The target was methylmalonyl-CoA mutase from a Chloroflexota bacterium, possibly a single domain of it, with the sequence: MEDKKVRIILAKLGLDDHSRPLYVLSKAFRDAGMEVINLGPFQTPELVVKAAVDEDADAIGLSFHTVSYIGWIGRVMKVLKMKKREDILLFIGGAIPEEDEEAIEDAGVKGVFRPGTSLEEITDSIISTVKRERWRVVEAKP

The starting binder was a nanobody (VHH) of 113 residues: DVQLQASGGGSVQAGGSLRLSCVASQNIEDLIAMGWYRQVPGSQRERVALIRIVNNDAAGSVEGRFTISRDNAKNSIYLQMNNLKPEDSAVYYCRAIDDGEYWGQGTQVTVSS

Predicted structure:
Amino acid sequence: MEDKKVRIILAKLGLDDHSRPLYVLSKAFRDAGMEVINLGPFQTPELVVKAAVDEDADAIGLSFHTVSYIGWIGRVMKVLKMKKREDILLFIGGAIPEEDEEAIEDAGVKGVFRPGTSLEEITDSIISTVKRERWRVVEAKP
Amino acid sequence: DVQLQASGGGSVQAGGSLRLSCVASQNIEDLIAMGWYRQVPGSQRERVALIRIVNNDAAGSVEGRFTISRDNAKNSIYLQMNNLKPEDSAVYYCRAIDDGEYWGQGTQVTVSS
């Protein structure tokens, strides 16, 4: 049976130059069998969404180390809506205050990964969510 | 910035119904999400209902008794509250998500036995 690969765009938005997490995530995701397009830092919502649409990606992963992440998430979501690609799933990671998790989930983010979450947990969460929500794989749960 | 005006609260006997309204200062189709929260003094606010406007997803309710809806033409969301119980007494707040979180001033709901 041929395996379909989850395809993900990785990026950091704005002027945040903390690029170390993106390289680590890219390797872990590829090792788990994902296709990764790492756009690196200094991206805009428009450029990230354009890449995700052009590559027919299943997901976008954003890494944050700033306090303005809700605004950035909102802008990405609006660009996805404008291009009629709300089907592309958004995941975020970084130093996210616990009190902001509800608002982030309410905005429609499919996964929030804080420091200390293992690479395996992040990878498994993204893959399972894409299979369930984009590929519409319905699996019996125990 | 998004400004929100909540209204429709009041006093009602147990088993009754109320409809809350929240009017936004801008086109709600441009927002990410809107929702209803409630708070009793001394307690944390709790989410009652949510609409994710960007992808047309809605969630709530309290034991199936509360339903969220929207009217884009009036830049409004509503909370239909049915079969009200005394424990539903609280200040109800409207919230919007856009480039941040925005809260309305709230409207008091009081349910008597």

Residues are numbered sequentially along each chain, without an antibody numbering scheme. Every structure and outcome below was computed, and none was measured.

The site was largely helical, with the target's lysines K78 and K81 on one side, its acidic D106 on the other, and G74, M77, A103 and A107 offering nonpolar surface. In the starting model, the binder's Y37, R47, L50, R52, R95 and I97 converged on D106, while its CDR1 loop, V54 and D98 faced the lysines. Each mutant was made from, and compared with, the best design up to that point, called the parent.

## Mutant 1: E101Q

Binding after E101Q was predicted to be stronger. In the binder's CDR3, E101 had only grazed the target's A103, whereas Q101 packed against it, and the binder's R95 now did so too. Glutamine keeps the length of glutamate without its charge, which probably eased the approach to a helix carrying the target's acidic D100, E102 and D106. This mutant became the parent.

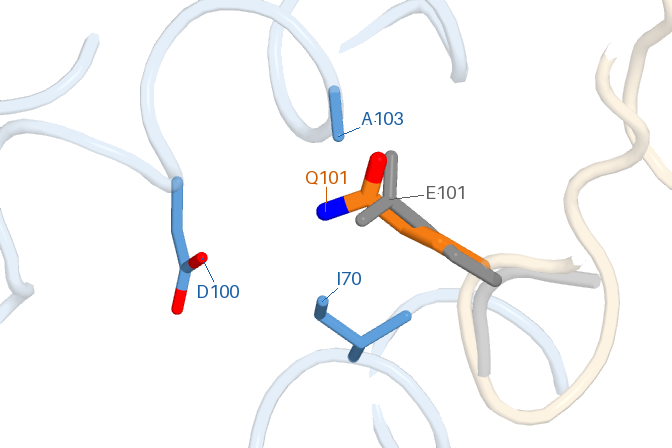
E101Q beside the target's I70, D100 and A103, with the old side chain in gray, the new one in orange and target residues in blue. The close-ups each come from a single predicted structure, whose polar contacts are dashed; a bond that most other predictions lack is treated as absent in the text.

## Mutant 2: V54D

The binder bearing V54D was predicted to stick to the target far less well than the parent. V54, in CDR2, had rested on the target's M77 and K81, but with aspartate there the binder found no reliable placement. Although a lysine lay close by, a carboxylate was probably costly to bury against methionine and near the target's E86. The edit was discarded.

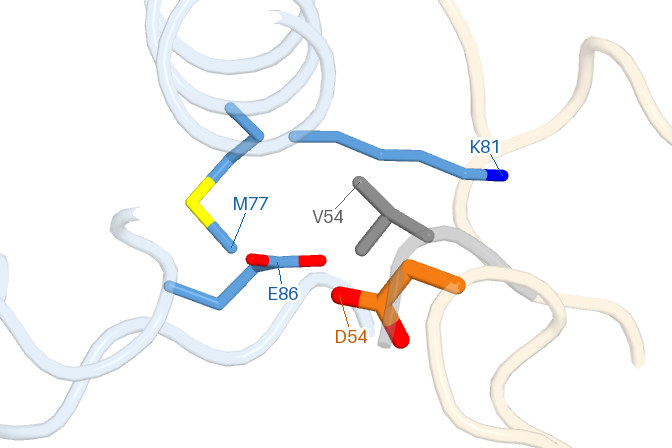
V54D with the target's M77, K81 and E86.

## Mutant 3: I32D and R95A

The modelled interaction made by the variant with I32D and R95A lost a great deal of strength against the parent. I32, in CDR1, had packed on the target's G74, K78 and A107, while R95, in CDR3, had lain against the target's A103 and D106 and formed a salt bridge with the latter. No dependable complex emerged. Either charging a nonpolar contact or removing a salt bridge could have been responsible, and neither edit was kept.

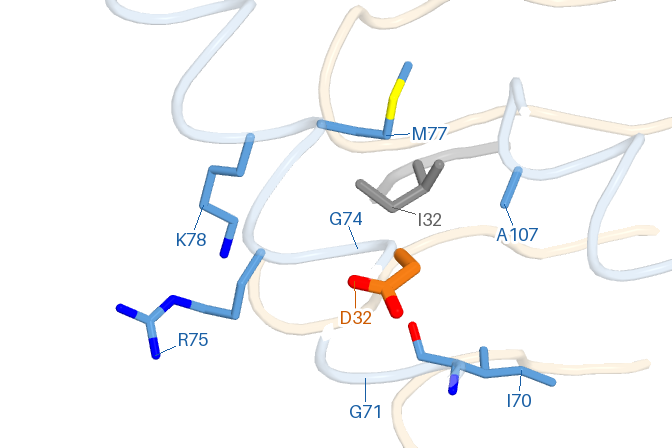
I32D among target residues including G74, M77, K78 and A107.

## Mutant 4: L50M

Predicted binding after L50M was weaker. Leucine and methionine at this CDR2 position both packed on the target's D106, so the contacts did not explain the loss. The branched, less flexible leucine may simply have fitted better, and it was retained.

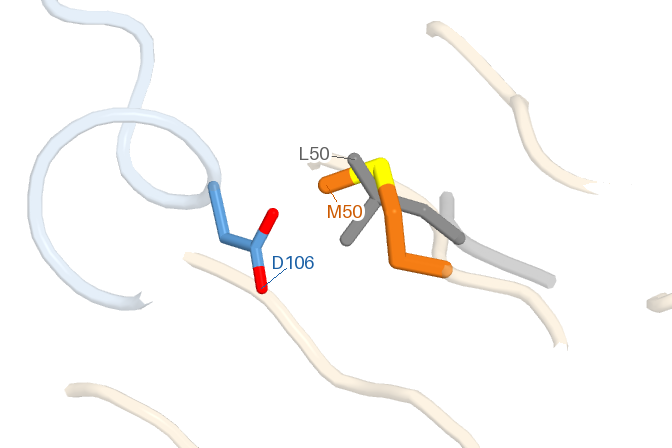
L50M next to the target's D106.

## Mutant 5: R95S

With R95S, the binder was expected to hold the target much more weakly than the parent did. Serine is too short to reproduce the arginine's packing on the target's A103 and D106, and has no charge for the salt bridge to D106. The binder no longer settled into a convincing pose. This single edit showed that losing the arginine was damaging in itself, and the parent stood.

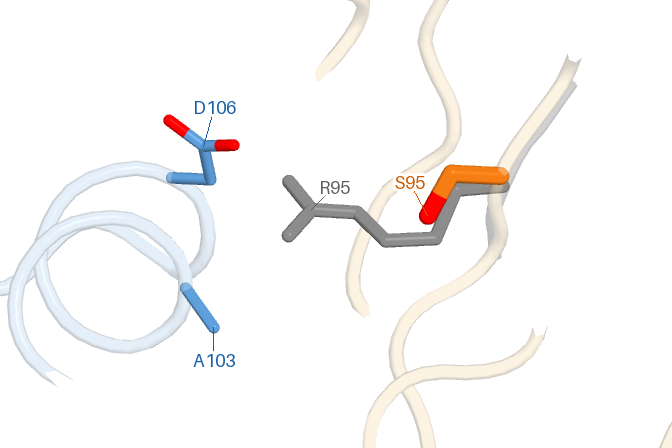
R95S with the target's A103 and D106.

## Mutant 6: M34I and V54T

The computed interaction of the variant carrying M34I and V54T gained strength over the parent. Position 34, in CDR1, made no lasting contact with the target as either residue. At position 54, valine had packed on the target's M77 and K81, whereas threonine lay against its E86. The binder's R95 gained a salt bridge to the target's E102, while the binder's R47 and R95 ceased to pack on D106.

Threonine resembles valine in shape but carries a hydroxyl, which may have suited this partly polar edge. Isoleucine could equally have acted from within the nanobody, so the gain could not be assigned to either edit. Both were carried forward.

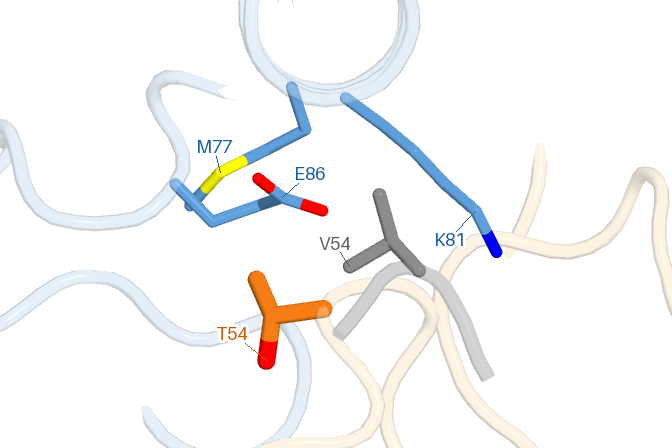
V54T with the target's M77, K81 and E86.

## Mutant 7: I32V

Binding after I32V was modelled as stronger. In the parent, I32 packed on the target's G74, M77, K78 and A107, and valine kept all of these partners. The contacts alone therefore gave no reason for the gain, although a smaller branched side chain may have sat more comfortably against the helices. This mutant became the parent.

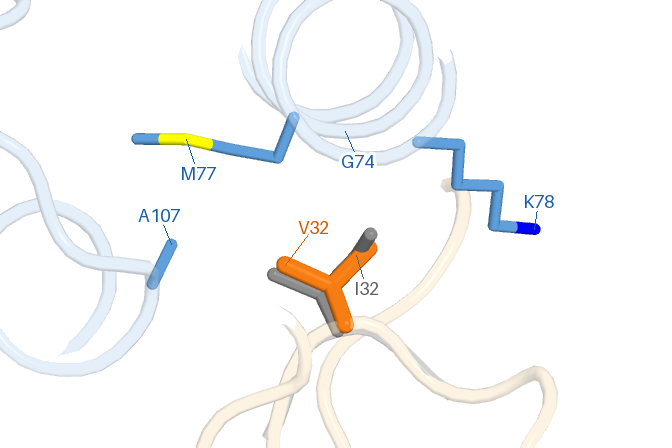
I32V against the target's G74, M77, K78 and A107.

## Mutant 8: G100S

The binder bearing G100S was predicted to stick about as well as the parent. Both glycine and serine at this CDR3 position only brushed the target's I70, and the added hydroxyl apparently found nothing useful to do. The edit was not adopted.

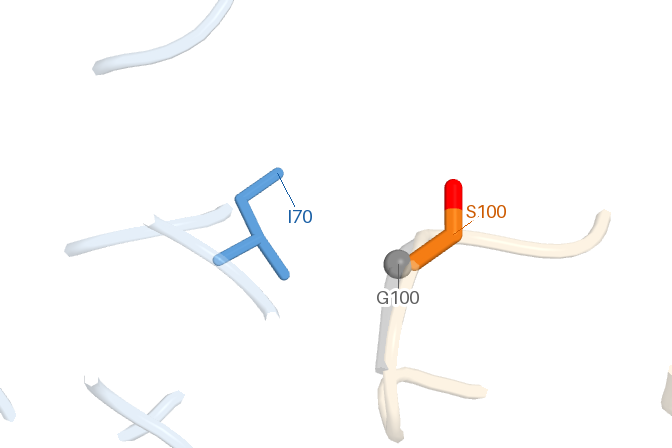
G100S near the target's I70.

## Mutant 9: A58S

The predicted interaction of the A58S variant kept roughly the strength of the parent. This CDR2 position had no consistent contact with the target before or after the edit, which probably explained why a small gain in polarity mattered so little. Alanine was retained.

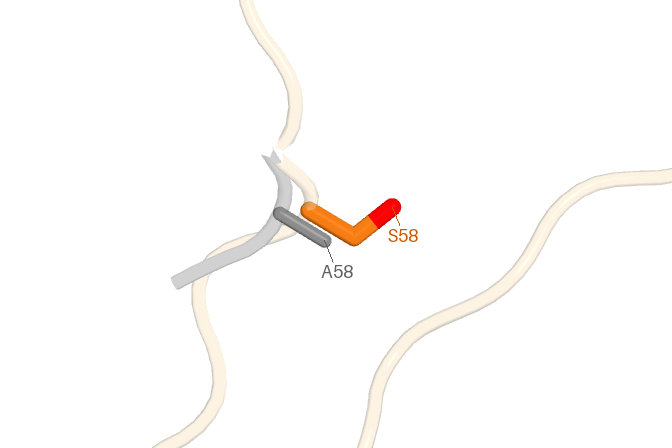
A58S, with no target residue close enough to be drawn.

## Mutant 10: D30N

Expected binding after D30N was about the same. The backbone of D30, in CDR1, had formed a hydrogen bond to the target's K78, whereas N30 made only glancing contact with that lysine. Neither this bond nor the negative charge seemed to contribute much. The parent was unchanged.

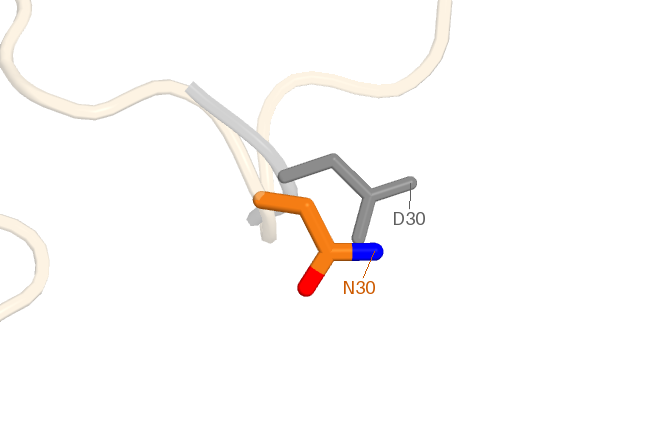
D30N, with no target residue near enough to appear.

## Mutant 11: R52M and Q101N

The binder with R52M and Q101N was predicted to grip the target far less well than the parent. R52, in CDR2, had hydrogen-bonded to the backbone of the target's E105 and D106 and packed on D106 and G108. The binder's Q101 had hydrogen-bonded to the target's D100 and packed on A103. The mutant could not be placed with confidence. Methionine lacks arginine's hydrogen-bond donors, and asparagine has less reach than glutamine, so either edit could have contributed. Both were dropped.

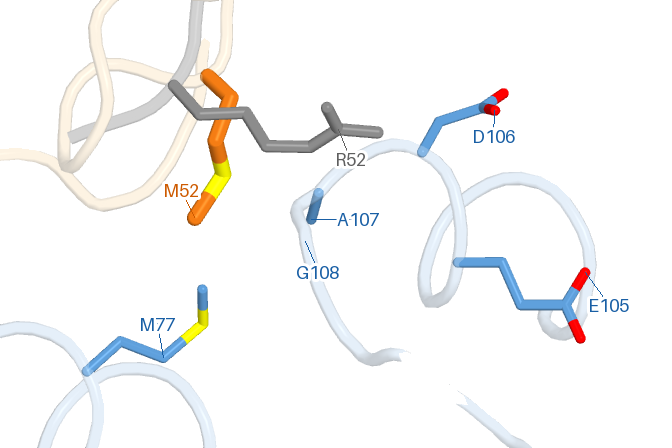
R52M with target residues including E105, D106 and G108.

## Mutant 12: T54A

The modelled interaction of the T54A variant lost strength against the parent. In the parent, T54 packed on the target's M77 as well as E86, but alanine reached only M77. The salt bridge from the binder's R95 to the target's E102 also disappeared. A side chain large enough to span M77 and E86 may have helped to seat the binder as a whole, and threonine stayed.

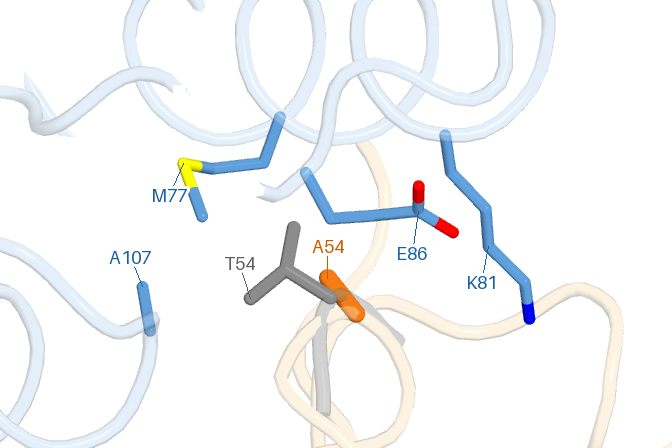
T54A with the target's M77, K81, E86 and A107.

## Mutant 13: R95H

Binding after R95H was predicted to be weaker. The arginine had formed salt bridges with the target's E102 and D106 and packed on A103, whereas histidine, shorter and mostly uncharged, only skimmed A103 and D106. Distant contacts shifted too. The binder's T54 left the target's E86 for K78 and K81, and the binder's V32 and I53 lost their packing on M77 and K81, respectively. This suggested that the arginine helped to set the binder's orientation, and it was kept.

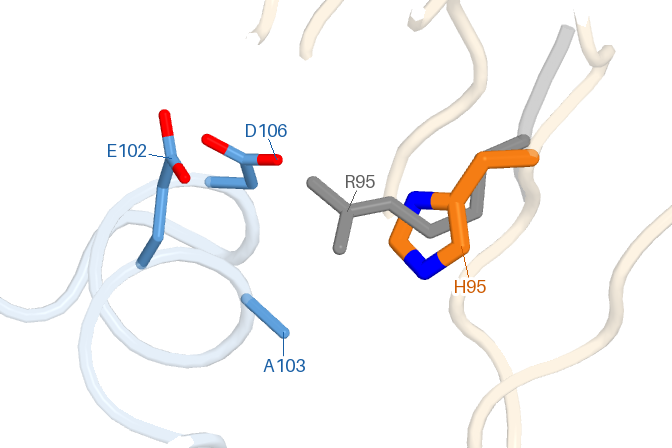
R95H with the target's E102, A103 and D106.

## Mutant 14: T54V and I97L

The binder bearing T54V and I97L was computed to stick less well than the parent. Valine at position 54 kept the contact with the target's M77 but exchanged E86 for K78 and K81. In CDR3, L97 packed on the target's A103, D106 and A107, as isoleucine had. The binder's V32 lost touch with M77, and its I53 with K81. The result was consistent with a preference for threonine at 54, but the altered branching at 97 might also have mattered. Neither edit was kept.

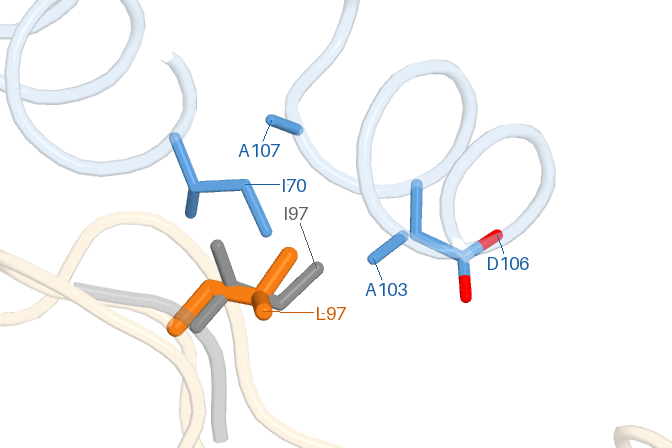
I97L with the target's I70, A103, D106 and A107.

## Mutant 15: R95K and D98V

The predicted interaction of the variant with R95K and D98V fell far below the parent in strength. Lysine preserved the salt bridge to the target's D106, but not the arginine's bridge to E102 or its packing on A103. In CDR3, D98 had formed a salt bridge with the target's K78, whereas valine merely grazed G74 and K78. The binder's I53 also lost the target's K81, and its T54 lost E86. Charge pairing had diminished on both sides of the site, so the loss could not be pinned on one edit. Both were discarded.

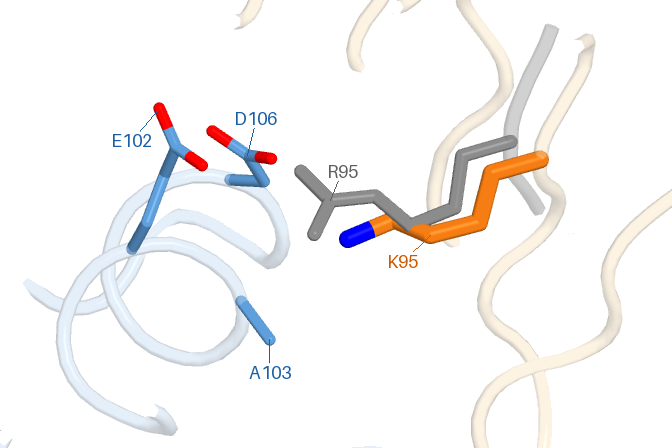
R95K with the target's E102, A103 and D106.

## Mutant 16: R95S

Binding after R95S, now made in the current parent, was predicted to be far weaker. A complex could be modelled this time, but serine made no stable contact with the target, forfeiting the salt bridges to E102 and D106 and the packing on A103. The binder's T54 moved from the target's E86 to K78 and K81, and its I53 lost K81. The edits accumulated since mutant 5 had evidently not made the arginine dispensable, and the parent was retained.

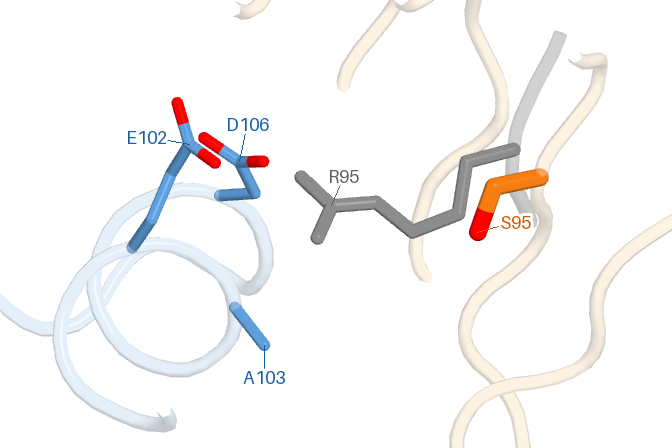
R95S with the target's E102, A103 and D106.

## The resulting design and the preferences of the site

The best design overall was mutant 7, carrying I32V, M34I, V54T and E101Q. It was predicted to bind far better than the starting nanobody, with a confidently modelled interface.

Its sequence was: DVQLQASGGGSVQAGGSLRLSCVASQNIEDLVAIGWYRQVPGSQRERVALIRITNNDAAGSVEGRFTISRDNAKNSIYLQMNNLKPEDSAVYYCRAIDDGQYWGQGTQVTVSS

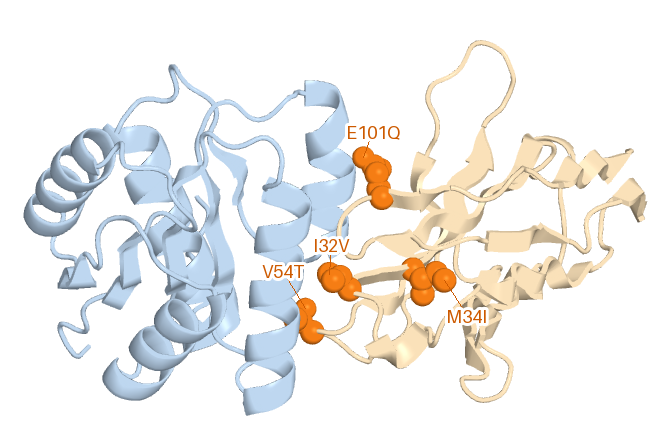
The whole final complex, with the target in pale blue, the binder in pale orange and the side chains that differ from the start as orange spheres.

The predictions favored a binder that surrounded the target's D106 and paired with its acidic neighbour E102. The clearest requirement was arginine at binder position 95, whose long side chain and broad charged group reached both. Histidine and serine were poorer, and lysine, tested only alongside another edit, reached D106 alone. The binder's Y37, R47, L50, R52 and I97 completed this cluster, with leucine preferred to methionine at 50. R52 and I97 were changed only in pairs of edits, as was D98, the partner of the target's K78, so the case for keeping them was less direct.

Elsewhere, the models favored a compact nonpolar valine at binder position 32 against the target's G74, M77, K78 and A107, and neutral glutamine at 101 beside the target's D100 and A103. At 54 they favored threonine between the target's M77 and E86, over alanine and possibly over valine, though it was introduced together with I34. Conservative edits at binder positions 30, 58 and 100 made little predicted difference. The changes to avoid were shortening or neutralising R95 and placing an acidic side chain at 54, at 101 or, less certainly, at 32.